Researcher: How does a small protein grip a surface that combines the polar backbone of a strand edge with greasy patches on a helix and nearby loops? The target is a CASTOR ACT domain-containing protein from Clostridia, and the design is a 73-residue minibinder.

Target sequence: MVLEWLDGEFAVAKWTRDRKIEELGCFSFWSRTDQELSLVCPKDCLPEDAEKQEGGWAGFRVVGQMDFTLVGILAKISGSLAEKKISIFAISTFDTDYVFIKENDANAAQKALESMDFDFIKK

Starting binder: SKKIESIDVTEHYYSANGKTIGNISLSIKLKDGRIFIFVLKYGPYADLSLEELKKLFEPYADEVVERYIKAFN

Modeller: The binder's first strand pairs with the target's strand edge, while its third strand and helix cover the target's helix. Every structure and effect on binding here is a computational prediction, not a measurement. Each variant is compared with the reference, the best design so far.

Researcher: Take binder Ile35 to Leu with Tyr68 to Phe. Ile35 hydrogen-bonds through its backbone to target Ala75 and Ser78 and packs on Ser78; Tyr68 rests on target Val71.

Modeller: Predicted affinity holds steady, so the start remains the reference. Leu35 keeps the backbone bonds and packs on target Leu74 instead, while Phe68 still meets Val71. Binder Gly33 loses a hydrogen bond to Ser78. Similar hydrophobic groups seem to do similar work here.

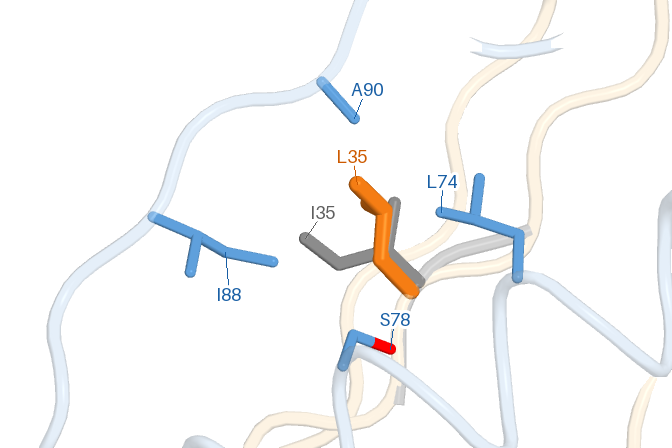
Ile35 to Leu beside target Leu74, Ser78 and Ile88, with the old side chain gray, the new one orange and target residues blue. In every panel, a dashed line is a polar contact in that particular model; the discussion ignores those that don't recur across predictions.

Researcher: What about Ala16 to Ile? This binder loop residue has no consistent target contact.

Modeller: The predicted affinity is about the same, and Ala stays. Ile16 reaches target Phe27, but that contact brings no evident gain.

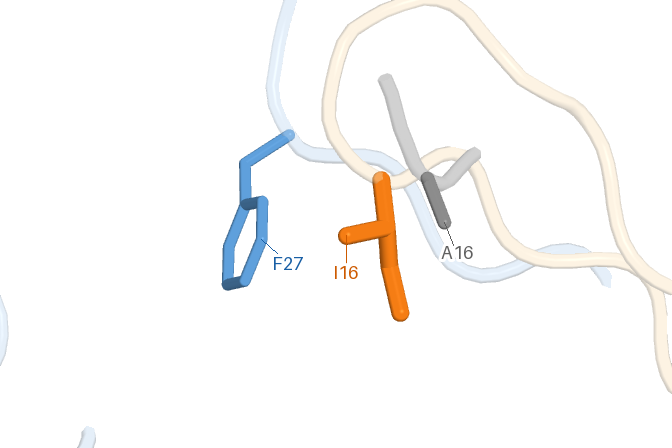
Ala16 to Ile with target Phe27.

Researcher: Suppose Ala16 to Ile comes with Asn17 to Asp, whose original residue also lacks a steady partner.

Modeller: Predicted affinity falls, and the binder cannot be placed reliably. Since Ile16 alone is neutral on this reference, the added negative charge is the likely trouble, though no contact shows why. Neither swap is kept.

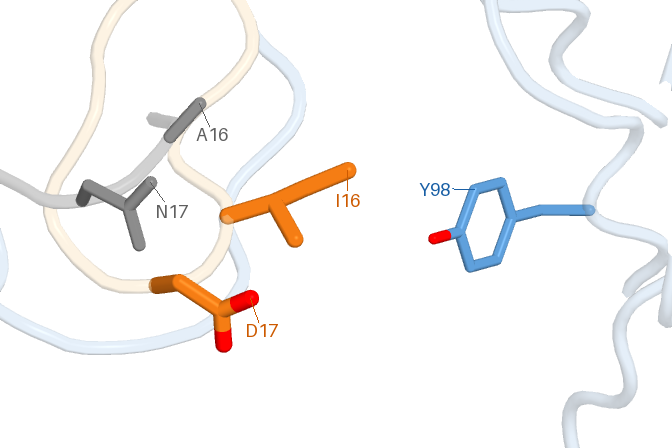
Ala16 to Ile and Asn17 to Asp near target Tyr98.

Researcher: And His12 to Asn with Thr20 to Ser? His12 packs on target Phe29 and hydrogen-bonds to Ser31; Thr20 hydrogen-bonds to target Glu23.

Modeller: Predicted affinity rises, making this the reference. Both smaller polar residues preserve those interactions, while binder Thr10 loses its packing on Ser31 and Gly33 its bond to Ser78. The contacts don't explain the gain, and neither swap can take sole credit.

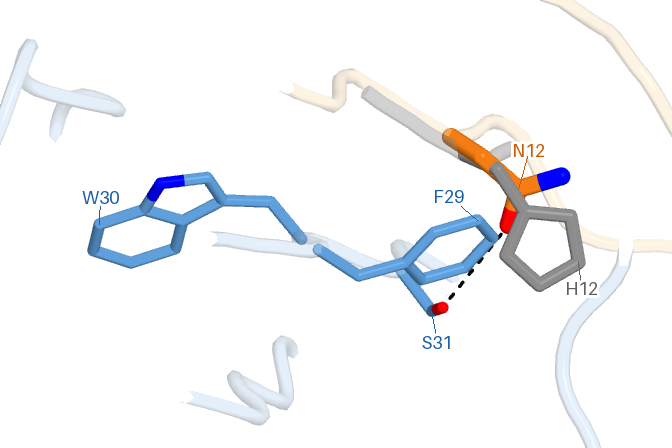
His12 to Asn beside target Phe29, Trp30 and Ser31.

Researcher: In this reference, Ala16 touches target Phe27. How does Ala16 to Ile fare here?

Modeller: It makes predicted affinity fall, so Ala remains. The docking becomes uncertain. As the swap is neutral in the starting design, its effect apparently depends on the surrounding binder residues.

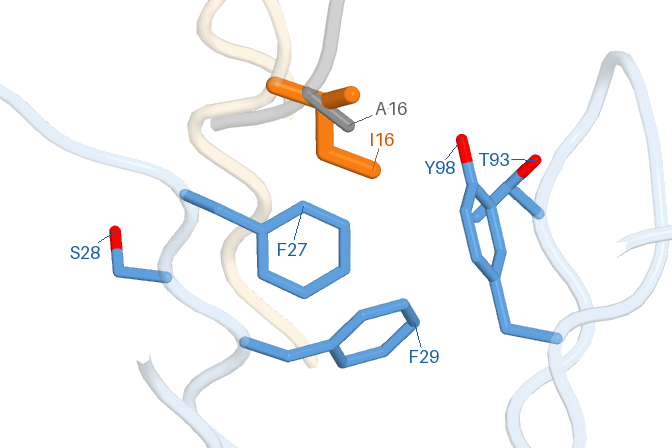
Ala16 to Ile among target Phe27, Phe29 and Tyr98.

Researcher: Consider Leu50 to Ile and Phe72 to Trp in the binder's helix. Leu50 lies against target Thr33, and Phe72 against target Thr69 and Gly72.

Modeller: Predicted affinity falls steeply, and both are dropped. No dependable arrangement emerges. Branching near the backbone at 50 or a bulkier ring at 72 could disturb the fit, but the pair doesn't tell us which.

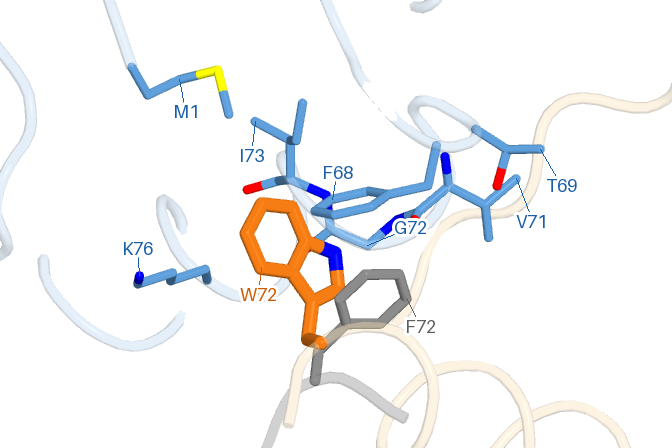
Phe72 to Trp near target Phe68, Thr69 and Gly72.

Researcher: What of Glu11 to Asp? Glu11 makes a backbone hydrogen bond with target Arg32.

Modeller: There is a large fall in predicted affinity, so Glu stays. The binder's position is unresolved. Asp keeps the charge but is shorter and less suited to strands, which may unsettle the pairing.

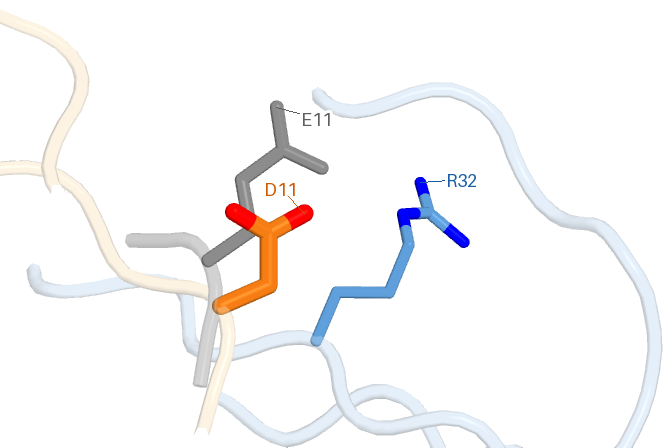
Glu11 to Asp, overlaid on the reference pose, with target Arg32.

Researcher: How about Gly33 to Ser? That binder glycine only grazes target Ser78, Gly79 and Ala82.

Modeller: Predicted affinity falls sharply, with no trustworthy placement, and Gly is retained. Perhaps there is no room for a side chain, or the backbone needs a bend that glycine makes most easily.

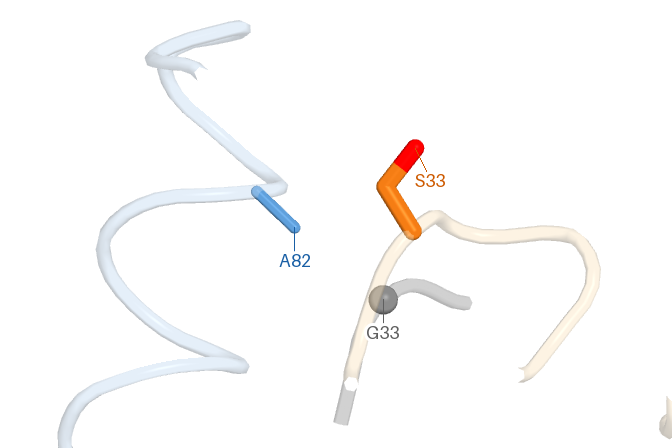
Gly33 to Ser beside target Ala82.

Researcher: Take Asn23 to Arg with Leu50 to Phe. Asn23 packs on target Phe94, and Leu50 on target Thr33.

Modeller: The pair is set aside after a big fall in predicted affinity. The complex is too uncertain to read contacts from. Both swaps add bulk and Arg adds charge, so either could be responsible.

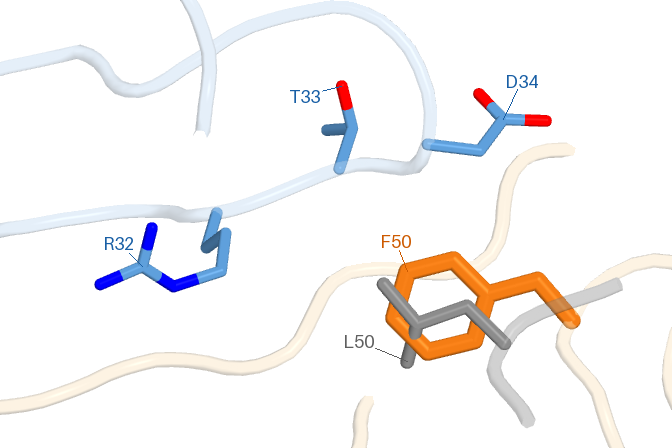
Leu50 to Phe near target Arg32, Thr33 and Asp34.

Researcher: And Ile35 to Val with Phe38 to Leu? Besides its backbone bonds, Ile35 now packs on target Ser78 and Ile88, while Phe38 covers target Val71.

Modeller: Predicted affinity falls a long way, leaving the reference unchanged. There is no settled binding mode. Both swaps shrink hydrophobic side chains, possibly leaving gaps against the target's helix.

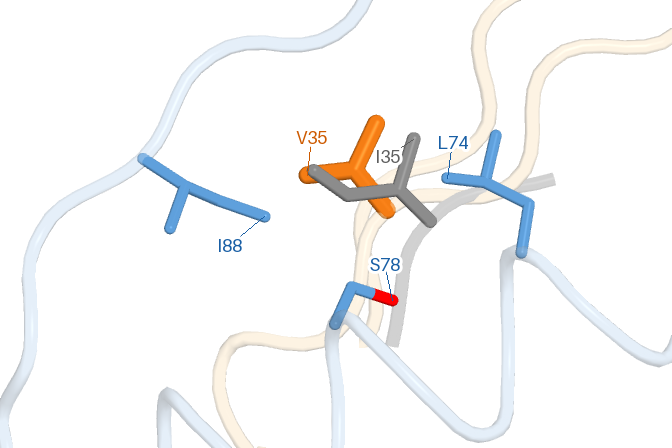
Ile35 to Val, overlaid on the reference pose, with target Leu74, Ser78 and Ile88.

Researcher: What does Tyr68 to Phe do alone? Here the binder's tyrosine touches the target's Phe68 and Val71.

Modeller: Predicted affinity falls, the docking is unreliable, and Tyr stays. Only a hydroxyl is removed, and no hydrogen bond to the target accounts for its value. The swap is tolerated alongside Leu35 in the starting design, so context probably matters.

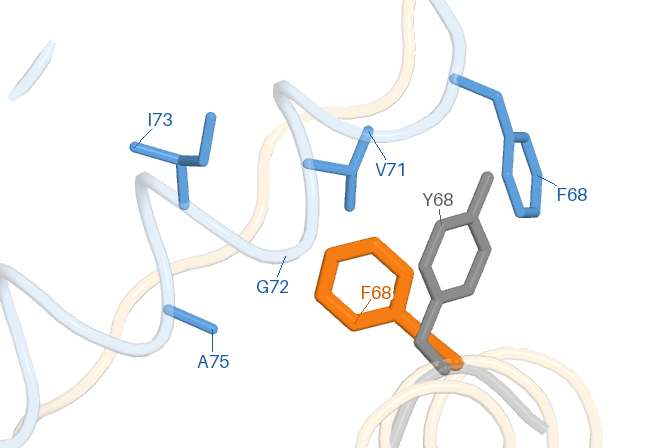
Binder Tyr68 to Phe, overlaid on the reference pose, near target Phe68, Val71 and Gly72.

Researcher: And Phe38 to Leu alone, at the contact with target Val71?

Modeller: Predicted affinity falls heavily, so Phe is kept. Again the binder finds no clear position. This swap is enough to explain the loss seen with Val35, whose own effect remains unknown. The broad ring probably fills space that Leu cannot.

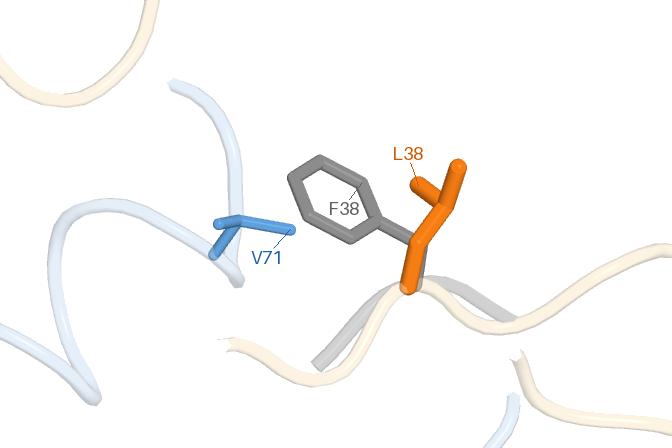
Phe38 to Leu with target Val71.

Researcher: What happens with Leu50 to Ser, where Leu meets target Thr33?

Modeller: A steep fall in predicted affinity rules it out, and the placement is doubtful. A small polar group likely gives up packing against the target or within the binder. With the Ile and Phe variants, this suggests Leu's particular shape matters, although those carry other swaps.

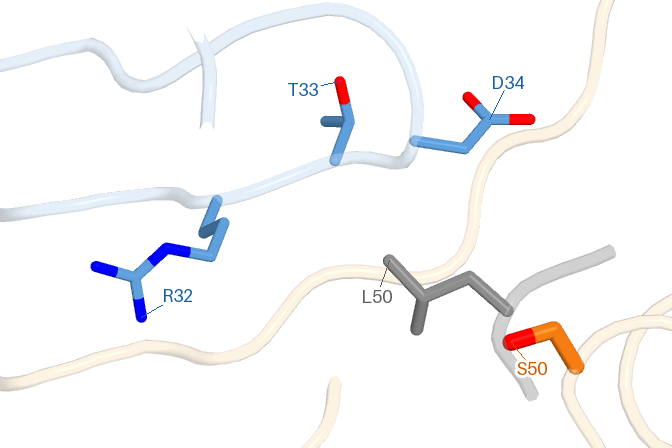
Leu50 to Ser near target Arg32, Thr33 and Asp34.

Researcher: Consider Ser15 to Asn. Ser15 pairs through its backbone with target Ser28.

Modeller: Predicted affinity rises greatly, and this becomes the reference. Asn15 keeps the same backbone bond, so the contacts alone don't explain the jump. Its longer amide may suit the polar surroundings near target Glu23.

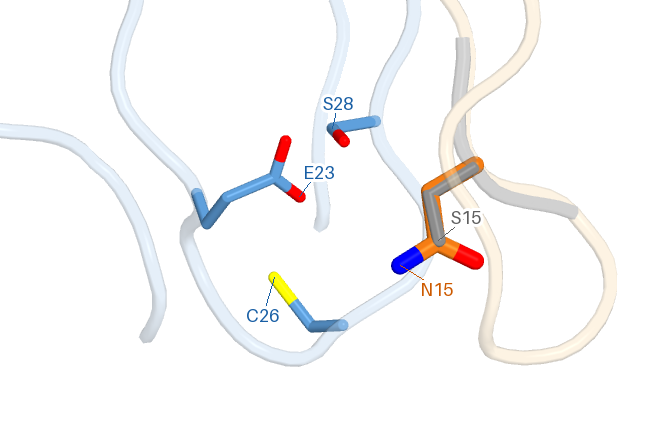
Ser15 to Asn among target Glu23, Cys26 and Ser28.

Researcher: How about Tyr13 to Trp with Arg34 to Lys? Tyr13 packs on target Ile21 and pairs with the backbone of target Trp30; Arg34 rests on target Ala75.

Modeller: Predicted affinity rises, and both carry forward. Trp13 retains those contacts and also packs on Trp30, Lys34 stays on Ala75, and binder Asn23 gains a hydrogen bond to the backbone of target Ser92. The larger ring plausibly covers more hydrophobic surface, but its share cannot be separated from that of Lys.

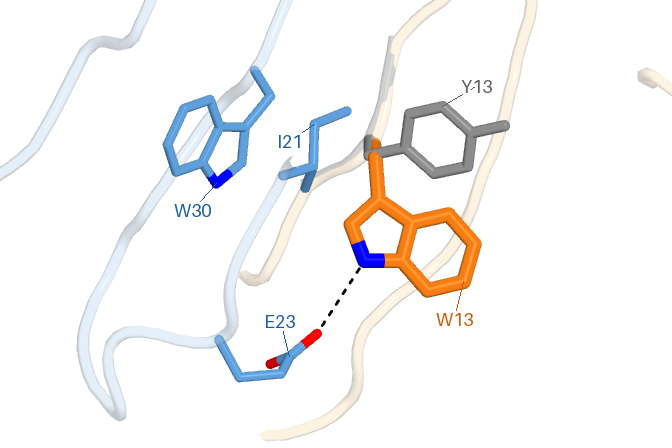
Tyr13 to Trp beside target Ile21, Glu23 and Trp30.

Researcher: Take Ala71 to Ser and Phe72 to Ile. Binder Ala71 has no regular partner, while Phe72 touches target Thr69 and Gly72.

Modeller: Predicted affinity barely moves, so the reference stands. Ser71 makes no steady contact, Ile72 meets only Gly72, and binder Asn23 loses its bond to Ser92. An aromatic ring seems dispensable at this end of the helix.

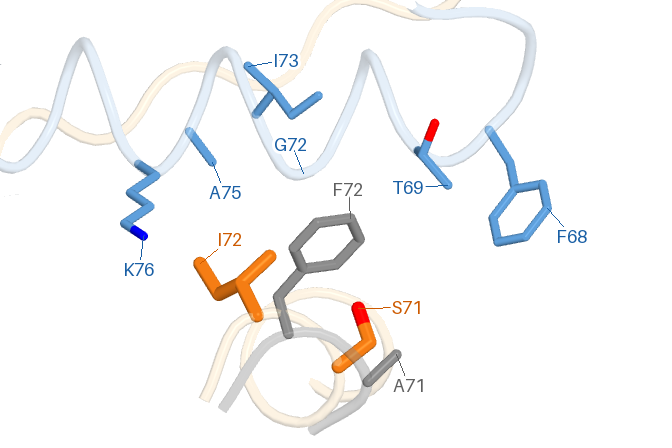
Ala71 to Ser and Phe72 to Ile near target Thr69, Gly72 and Ala75.

Researcher: What about Lys41 to Ala, in a binder loop that leans on target Phe94?

Modeller: Predicted affinity is essentially unchanged, and Lys remains. Ala41 only brushes Phe94, while binder Thr10 loses its packing on target Thr33 and Asn23 its bond to Ser92. These contacts appear to contribute little.

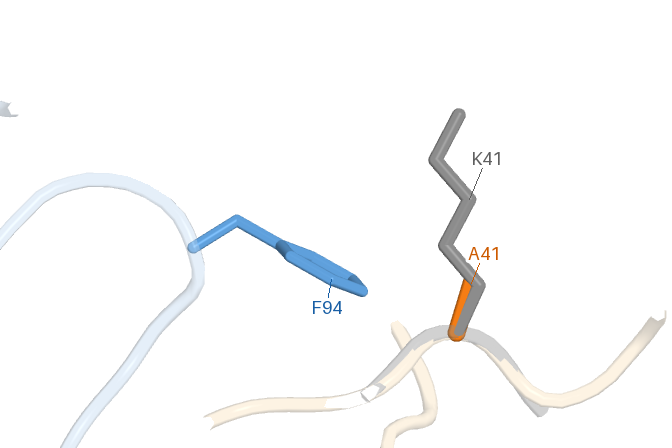
Lys41 to Ala with target Phe94.

Researcher: And Ala16 to Ile on the present reference, where Ala touches target Phe27?

Modeller: This time predicted affinity rises, and the swap is kept. Ile16 packs on target Phe27 and Tyr98, and binder Asn15 gains packing on target Glu23. The intervening swaps, perhaps neighbouring Asn15, may position the loop so that Ile reaches both rings. That would fit its being neutral or harmful in the earlier backgrounds.

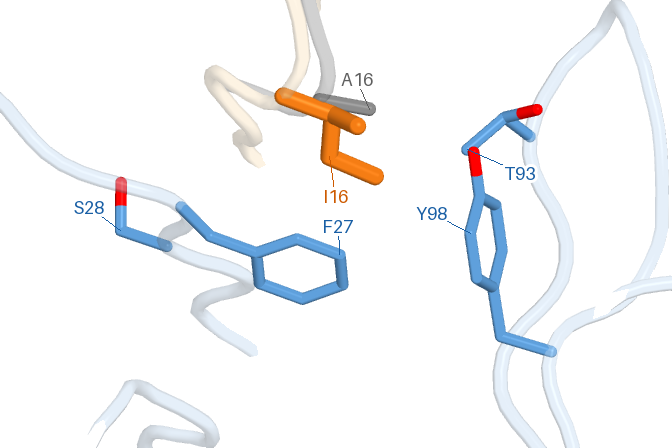
Ala16 to Ile among target Phe27, Thr93 and Tyr98.

Researcher: Which design comes out best overall?

Modeller: That one, carrying Asn12, Trp13, Asn15, Ile16, Ser20 and Lys34. Its predicted affinity is far above that of the start, and its interface is modelled with confidence.

Final binder: SKKIESIDVTENWYNINGKSIGNISLSIKLKDGKIFIFVLKYGPYADLSLEELKKLFEPYADEVVERYIKAFN

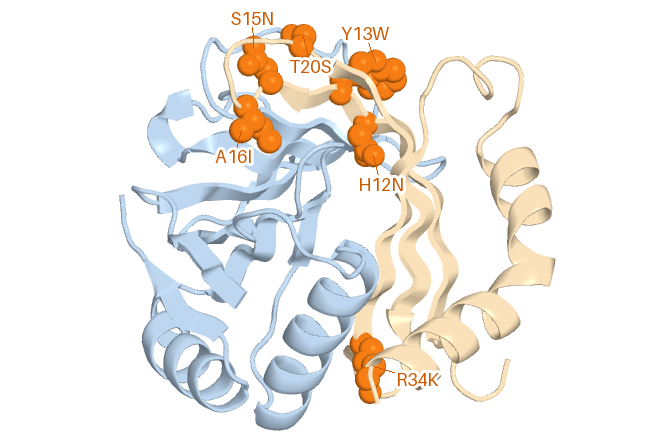
The final complex, with the target pale blue, the binder pale orange and side chains that differ from the start as orange spheres.

Researcher: So what does this target want from a binder?

Modeller: The predictions favor a strand paired with target Ser28, Trp30 and Arg32. Along it, the binder does best with Glu at 11, aromatics at 13 and 14, and Asn at 15, which in the final model hydrogen-bonds to target Glu23. Small polar residues suit binder positions 12 and 20, while Ile at 16 helps only with the other retained swaps in place.

They also favor a hydrophobic face over the target's helix and the adjoining surface, formed by binder residues 35 to 39. Within it, the ring of Phe38 covers target Val71, as does binder Tyr68 nearby. The binder should keep Leu at 50 and Gly at 33, whereas its positions 41, 71 and 72 look more forgiving.

The swaps to avoid are Asp at 11, Ser at 33 or 50, Leu at 38, and probably Asp at 17 and Phe at 68. Even a conservative swap can lower predicted affinity sharply here, and one that disappoints in one background may help in another.